# Mutating an antibody Fv against a GIY-YIG domain protein

The target is a GIY-YIG domain-containing protein from a Puniceicoccaceae bacterium: MSSYSQSGTWSVYIIRCADSTLYTGISTNVTRRFEEHTSSSPRSAKYLRGRTPLELIYAKEIGTQSEATIEERRIKALTKAQKLNLVAELS

The starting antibody Fv: VH: DVQLQESGPGLVKPSQSLSLTCTVTGYSITRGGYWNWIRQFPGNELEWMGYIHYLGFISYNPSLKSRISITRDTSKNQFFLQLNPVTTEDTATYYCARSIFGSSGFDYWGQGTLVTVSA VL: DIKMTQSPSLMSASPGEKVTMTCSASSSSIYLYWYQQKPRSSPKPWIYLISKLASGVPARFSGSGSGTSYSLTISSMEAEDAATYYCQQHFIPRITFGAGTKLEIK

Computed backbone of the complex, before any changes:
Amino acid sequence: MSSYSQSGTWSVYIIRCADSTLYTGISTNVTRRFEEHTSSSPRSAKYLRGRTPLELIYAKEIGTQSEATIEERRIKALTKAQKLNLVAELS
Amino acid sequence: DVQLQESGPGLVKPSQSLSLTCTVTGYSITRGGYWNWIRQFPGNELEWMGYIHYLGFISYNPSLKSRISITRDTSKNQFFLQLNPVTTEDTATYYCARSIFGSSGFDYWGQGTLVTVSA
Amino acid sequence: DIKMTQSPSLMSASPGEKVTMTCSASSSSIYLYWYQQKPRSSPKPWIYLISKLASGVPARFSGSGSGTSYSLTISSMEAEDAATYYCQQHFIPRITFGAGTKLEIK
Repeated sequence: MSSYSQSGTWSVYIIRCADSTLYTGISTNVTRRFEEHTSSSPRSAKYLRGRTPLELIYAKEIGTQSEATIEERRIKALTKAQKLNLVAELS
Repeated sequence: DVQLQESGPGLVKPSQSLSLTCTVTGYSITRGGYWNWIRQFPGNELEWMGYIHYLGFISYNPSLKSRISITRDTSKNQFFLQLNPVTTEDTATYYCARSIFGSSGFDYWGQGTLVTVSA
Repeated sequence: DIKMTQSPSLMSASPGEKVTMTCSASSSSIYLYWYQQKPRSSPKPWIYLISKLASGVPARFSGSGSGTSYSLTISSMEAEDAATYYCQQHFIPRITFGAGTKLEIK
């Protein structure tokens, strides 16, 4: 009985790619999800597979999947500069 | 106010292990940021050694990857450097430093600790 | 391998002179930083993301560049600006510093 469906708290995260582009995603377990992206796993995002090595630069707990999806969409619409400002707020 | 302070032995013999502690006050090492070790050689060249990310991910300078270990104790708000084995070429001032990606870079540094590797 | 080359390694300027030092990288990135270091002190953040001034940095400093070539400029040299300046890029997996430019007052 193993499941990758999650009911816990959803987080949004940002990955910096080797080509300096930024990728946004959501997950209930950012650590596991990032490790999946850095491996040869079929579960890794197609966009990221050609852009290794990767670096996780931001993660924030949001709440429900619906709330995290809204935040993911908002972040994806930001410019690169605006995403970097978001990351800098961790200070 | 965020402060970092290095501690550890200032003299190490070749082929032994170098161990340093960075103690952080004023900011939790699990709240954010990258927790870095950087060293400066006697000729003033700077070398980034590695970091432990606030989520626990580790990244090492590939030139050191067989010899370096960075760990942390979140209950004490500390992170650690081990370098094993050392040679006289590892003589340097060792700094710990915080960085926040997309911000001003390495914004808080310890005062540095000189480590001499000598027989 | 990734290299950062700073030029010149040593320079002097009189008070009021314009100063320009350069940093070139083997690969391009917007994650380019400058640090100021004085003797017996740790480096201080000076310029980040190519052109943004760190807190407390005088307005006479500016950063510029694109691709693989970057500059730090002082519009009018002051005695307190004498220091060593390092550029740094945040590559993956490594963070790389240049060898530094030592700036002296004449």

The site centers on the target's strand residues Arg16 and Leu54 to Ala59, with helices contributing Thr31, Phe34, Leu84, Ala88 and Leu90. Numbering is sequential along each chain. All structures and outcomes here are computed, not measured.

## Step 1: heavy-chain R31L, F57G and F101Y

Are these mutations likely to hurt binding?

Result: Yes, predicted binding falls sharply. In the starting design, heavy-chain Arg31 grazes the target's C-terminus, Phe57 rests on target Thr31, Phe34 and Leu56, and Phe101 meets target Arg16, Ile57 and Leu84. The variant cannot be placed reliably, and no single mutation can be blamed.

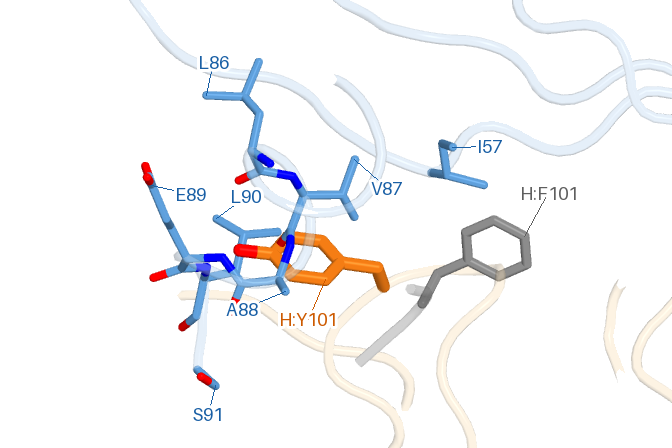
Heavy-chain F101Y overlaid on the earlier pose near target Ile57 and Val87, with the old side chain gray, the new orange and the target blue. The close-ups each come from a single predicted structure, whose polar contacts are dashed; the description keeps to bonds found in a majority of the models.

## Step 2: heavy-chain R31Y, R98K and S103D

Does binding drop with this trio?

Result: Yes, it drops steeply in the model. Heavy-chain Arg31 and Arg98 start beside target Ser91, and Ser103 against target Ala88. Aspartate may suit that nonpolar neighbor poorly, but the new contacts are uncertain.

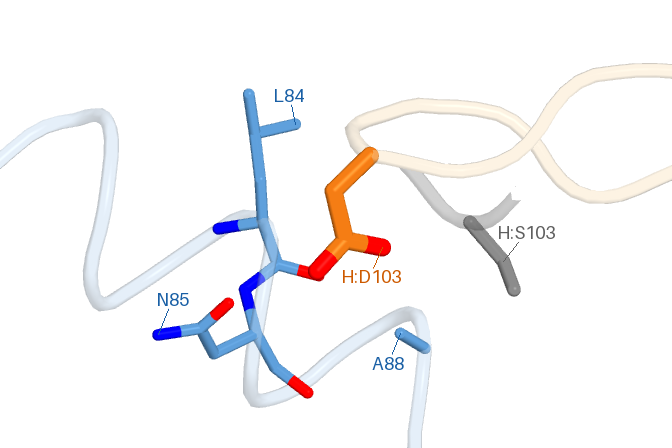
Heavy-chain S103D overlaid on the earlier pose near target Leu84, Asn85 and Ala88.

## Step 3: heavy-chain Y34E, light-chain Y31F and F91I

Does this variant bind better or worse than the current lead?

Result: Far worse, by prediction. Heavy-chain Tyr34 hydrogen-bonds to target Glu55 and the Leu56 backbone, while both light-chain residues touch target Arg16. No dependable pose emerges, though repulsion between the new glutamate and target Glu55 is plausible.

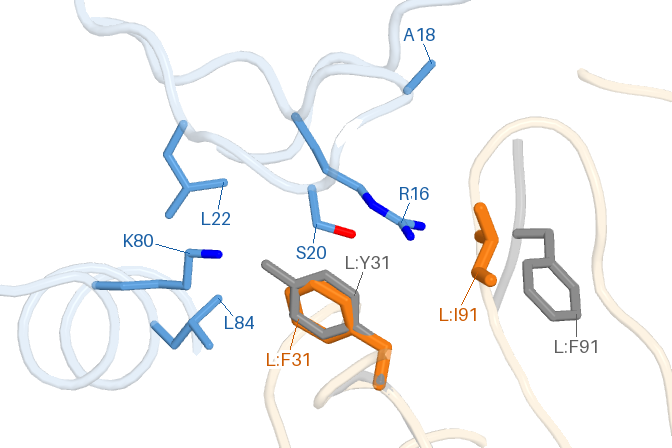
Light-chain Y31F and F91I overlaid on the earlier pose near target Arg16 and Leu84.

## Step 4: heavy-chain Y27N, G102S and S103L

What happens to affinity with these mutations?

Result: Predicted affinity plunges. Heavy-chain Tyr27 hydrogen-bonds to the target's Leu90 backbone, which asparagine may not reach. The other mutations add bulk beside target Ala88. The resulting pose is too uncertain to interpret.

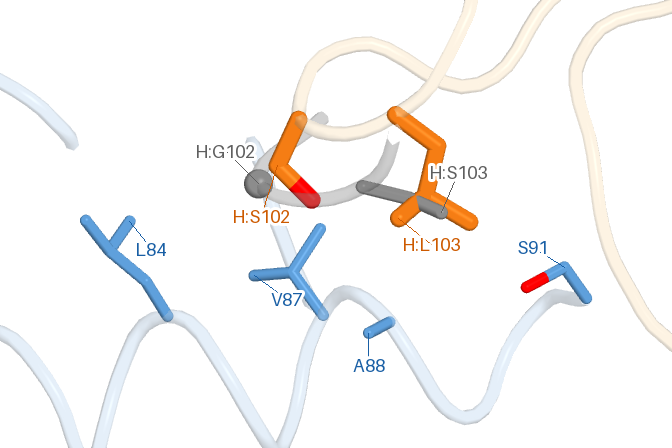
Heavy-chain G102S and S103L near target Leu84, Val87 and Ala88.

## Step 5: heavy-chain G102A

Is G102A likely to weaken the interaction?

Result: Yes, the model expects a large loss. Heavy-chain Gly102 only brushes target Leu84 and Ala88, yet one added methyl leaves no convincing pose. The loop may need glycine's small size or backbone freedom.

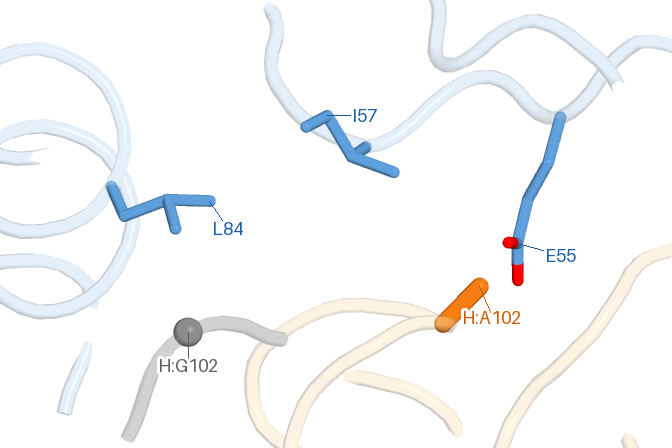
Heavy-chain G102A overlaid on the earlier pose near target Glu55, Ile57 and Leu84.

## Step 6: light-chain Y31G

Does binding fall with Y31G?

Result: Yes, computed binding falls heavily. Light-chain Tyr31 lies against target Arg16 and Leu84. Glycine removes that packing surface, which may explain why the complex becomes uncertain.

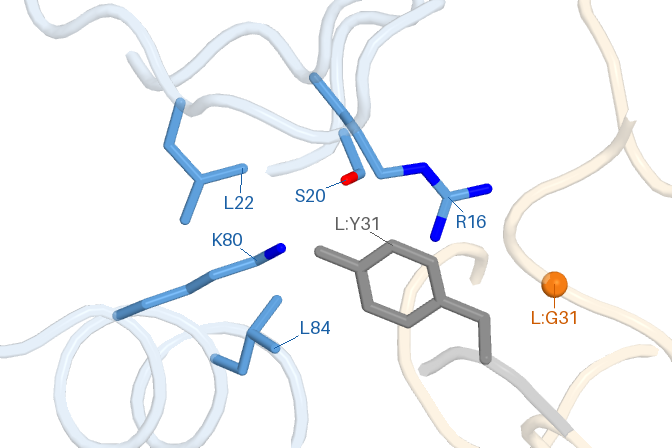
Light-chain Y31G near target Arg16 and Leu84.

## Step 7: heavy-chain G102Y

Is G102Y a better or worse binder than the current lead?

Result: Worse; predicted binding drops. A large ring replaces the glycine skimming target Leu84 and Ala88, and its placement is unreliable. Alanine also loses, suggesting that glycine itself matters.

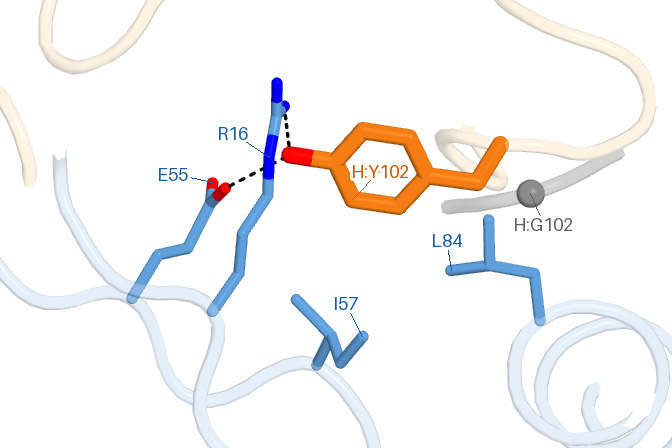
Heavy-chain G102Y near target Arg16, Glu55, Ile57 and Leu84.

## Step 8: light-chain I92H

What does I92H do to affinity?

Result: Modelled affinity falls a long way. Light-chain Ile92 nestles among target Arg16, Pro53, Leu54 and Glu55. Histidine yields no trustworthy pose, perhaps because a flat, polar ring fits poorly there.

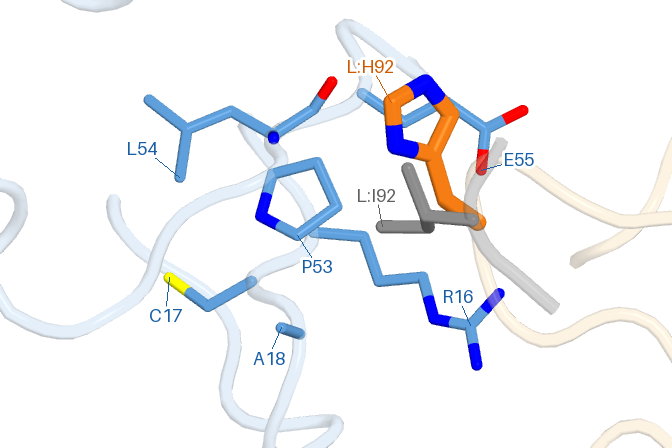
Light-chain I92H overlaid on the earlier pose near target Arg16 and Pro53 to Glu55.

## Step 9: heavy-chain R31L

Is R31L alone likely to hurt?

Result: Yes, predicted binding suffers badly. Heavy-chain Arg31 only skims target Leu90 and Ser91, and the variant's pose is unresolved, so contacts do not explain the loss. Attraction to the target's terminal carboxylate might contribute.

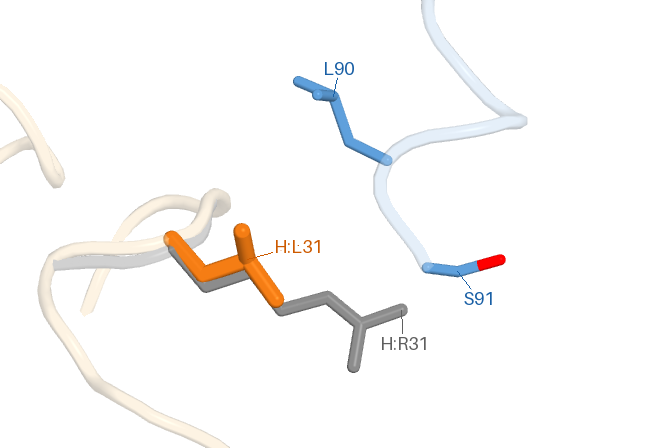
Heavy-chain R31L overlaid on the earlier pose near target Leu90 and Ser91.

## Step 10: light-chain Y31H

Does binding drop with Y31H?

Result: Yes, the predicted drop is large. Histidine gives no clear pose. As with glycine, the likely cost is tyrosine's broad contact with target Arg16 and Leu84.

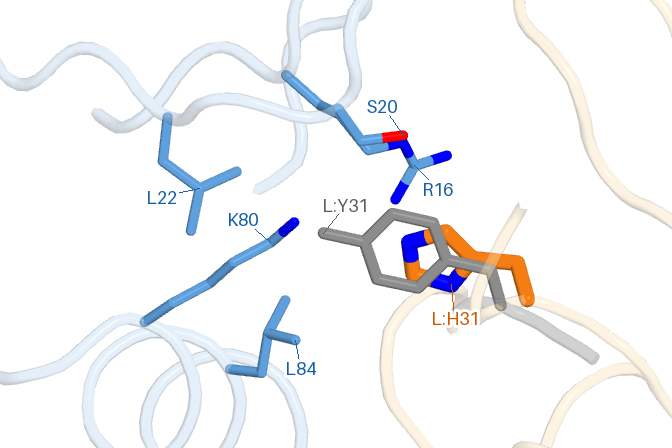
Light-chain Y31H near target Arg16 and Leu84.

## Step 11: heavy-chain H53F and light-chain F91L

How does this double mutant's binding compare with that of the current lead?

Result: It is predicted to bind far better, and becomes the current lead. Heavy-chain His53 hydrogen-bonds to the target's Leu56 backbone, whereas Phe53 packs against target Leu56 and Ile57, a natural hydrophobic match. Light-chain position 91 grazes target Arg16 either way.

Heavy-chain Ile100 gains target Val87, while heavy-chain Tyr34 loses its bond to target Glu55 and light-chain Ile30 leaves target Lys80. Neither mutation is tested alone, so the gain belongs to the pair.

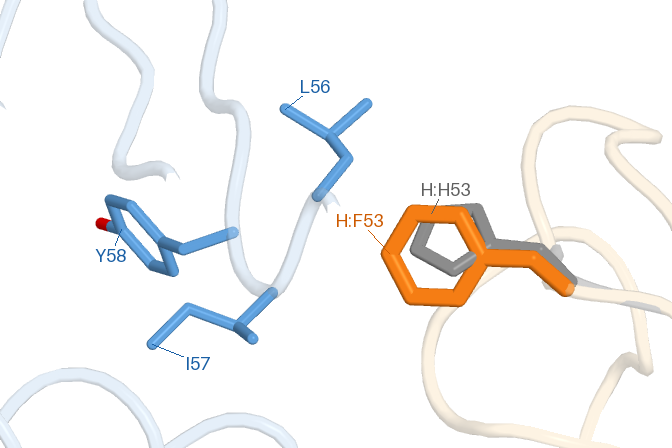
Heavy-chain H53F near target Leu56, Ile57 and Tyr58.

## Step 12: heavy-chain Y54D

How does affinity respond to Y54D?

Result: Computed affinity falls sharply. Heavy-chain Tyr54 hydrogen-bonds to the target's Ala59 backbone and leans on target Leu90. Short, charged aspartate probably cannot do both jobs, and no reliable pose remains.

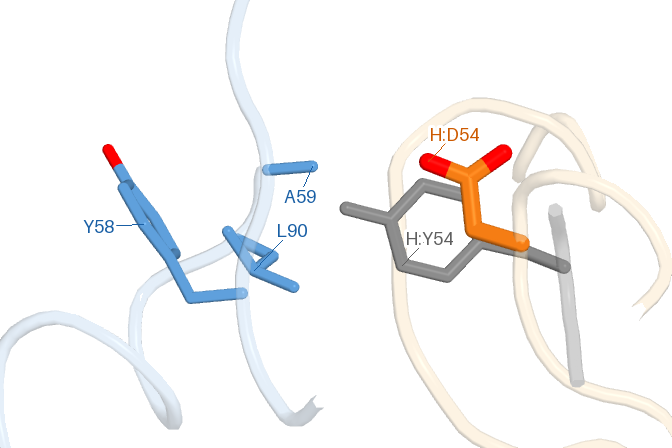
Heavy-chain Y54D near target Tyr58, Ala59 and Leu90.

## Step 13: heavy-chain Y27A and L55F

Are these two likely to harm the interaction?

Result: No, predicted binding stays about the same, and the current lead stands. Heavy-chain position 55 trades target Tyr4 for Ser11, Val30 and Ala59 to Glu61. Meanwhile, heavy-chain position 27 loses its bond to target Leu90, and heavy-chain Ile100 leaves target Val87 and Leu90. Gains and losses may cancel.

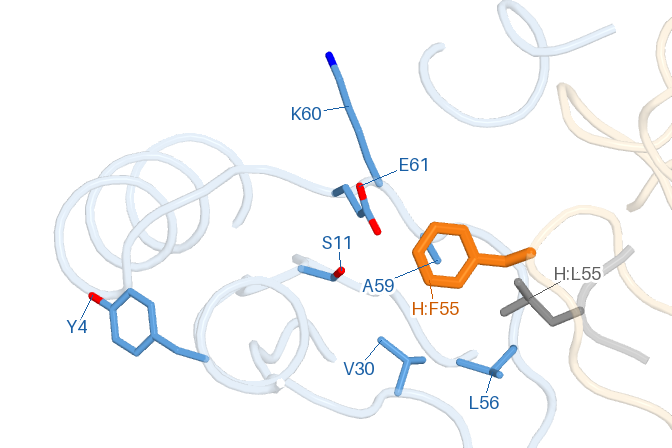
Heavy-chain L55F near target Tyr4, Ser11, Val30 and Ala59.

## Step 14: light-chain P93G

Does binding decline with P93G?

Result: No, predicted binding climbs, and this becomes the current lead. Neither proline nor glycine touches the target consistently here. Light-chain Ile92 gains target Cys17, while heavy-chain Ser103 leaves target Ala88. A freer backbone may help the light-chain loop settle.

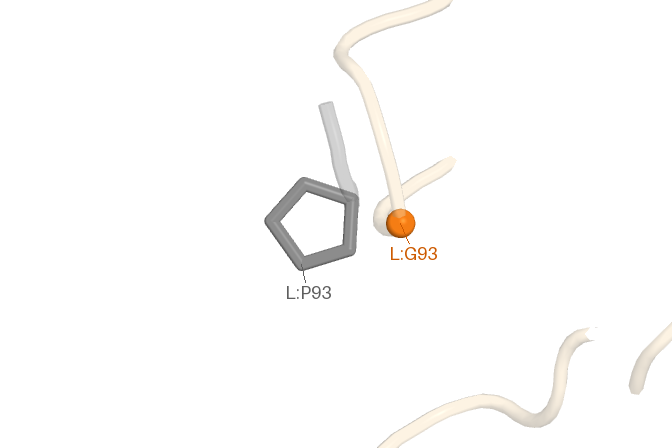
Light-chain P93G, with no target residue close enough to draw.

## Step 15: heavy-chain F101Y and light-chain I92M

Does this variant bind better or worse than the current lead?

Result: Much worse, the model predicts. Heavy-chain Tyr101 keeps phenylalanine's contacts, adding target Val87 and a hydrogen bond to target Arg16. Light-chain Met92 reaches target Ala18 but gives up Leu54 and Glu55, and heavy-chain Ile100 leaves target Leu90. New hydrogen bonds, including others to target Glu55, apparently cannot compensate. Either mutation could be responsible.

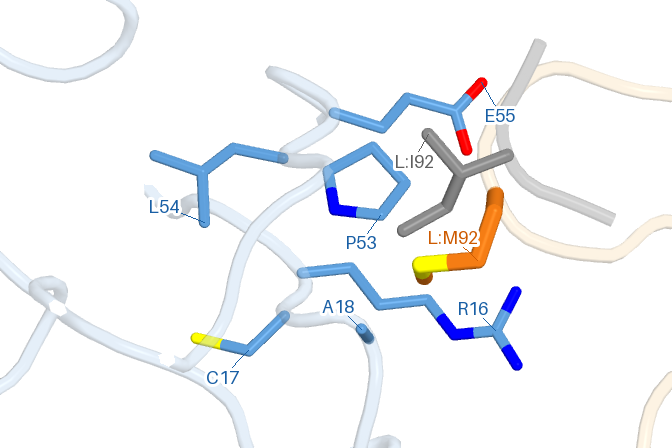
Light-chain I92M near target Arg16 to Ala18 and Pro53 to Glu55.

## Step 16: heavy-chain L55I and F57V, light-chain I92V

What happens to affinity with these three?

Result: Predicted affinity rises, and all three carry forward. Each keeps its partners from the current lead: target Val30 and Ala59 for heavy-chain Ile55; target Thr31, Phe34 and Leu56 for heavy-chain Val57; and target Arg16, Cys17 and Pro53 to Glu55 for light-chain Val92.

Heavy-chain Tyr54 adds packing against target Ala59, light-chain His90 does so against target Glu55, and the light-chain Leu91 backbone bonds to target Arg16. Together, these compact, branched side chains may permit a closer fit.

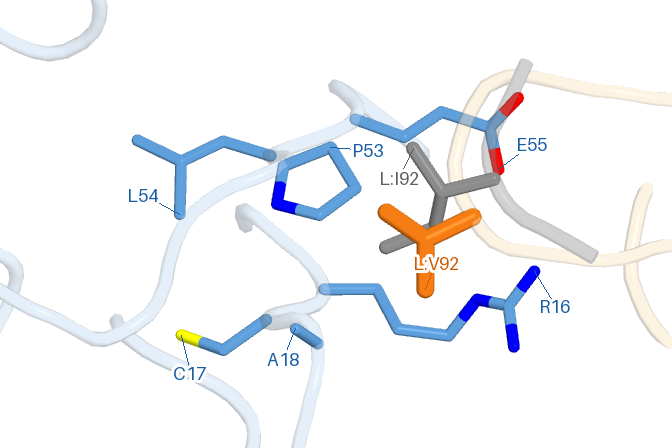
Light-chain I92V near target Arg16, Cys17 and Pro53 to Glu55.

## The final design

The best design combines heavy-chain H53F, L55I and F57V with light-chain F91L, I92V and P93G, and is predicted to bind far better than the start.

Its sequence: VH: DVQLQESGPGLVKPSQSLSLTCTVTGYSITRGGYWNWIRQFPGNELEWMGYIFYIGVISYNPSLKSRISITRDTSKNQFFLQLNPVTTEDTATYYCARSIFGSSGFDYWGQGTLVTVSA VL: DIKMTQSPSLMSASPGEKVTMTCSASSSSIYLYWYQQKPRSSPKPWIYLISKLASGVPARFSGSGSGTSYSLTISSMEAEDAATYYCQQHLVGRITFGAGTKLEIK

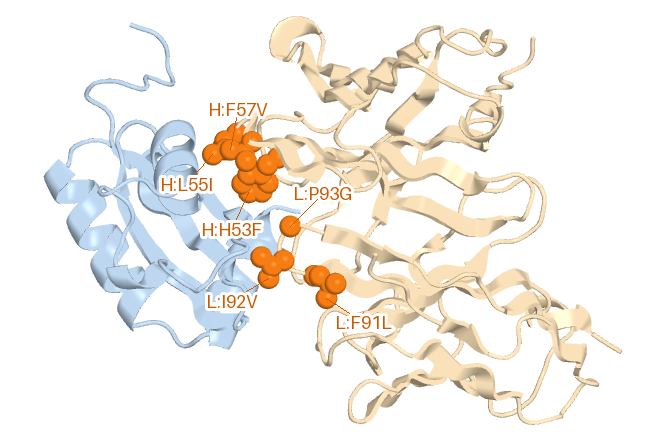
The final complex, with the target pale blue, the binder pale orange and mutated side chains as orange spheres.

## What this target wants

The predictions favor hydrophobic packing along the target's Leu54 to Ala59 strand, anchored by hydrogen bonds to its backbone. On the heavy chain, that means aromatic Tyr34, Phe53 and Tyr54 alongside branched Ile55 and Val57, with nonpolar Ile100 and Phe101 covering the target's C-terminal helix.

On the light chain, they favor Tyr31 against target Arg16, His90 hydrogen-bonding to target Arg16 and Glu55, a compact branched residue at 92, and flexible glycine at 93.

They disfavor enlarging heavy-chain Gly102, replacing heavy-chain Arg31 with leucine or Tyr54 with aspartate, shrinking light-chain Tyr31, and putting histidine at light-chain 92. Even residues with little target contact can strongly affect predicted binding.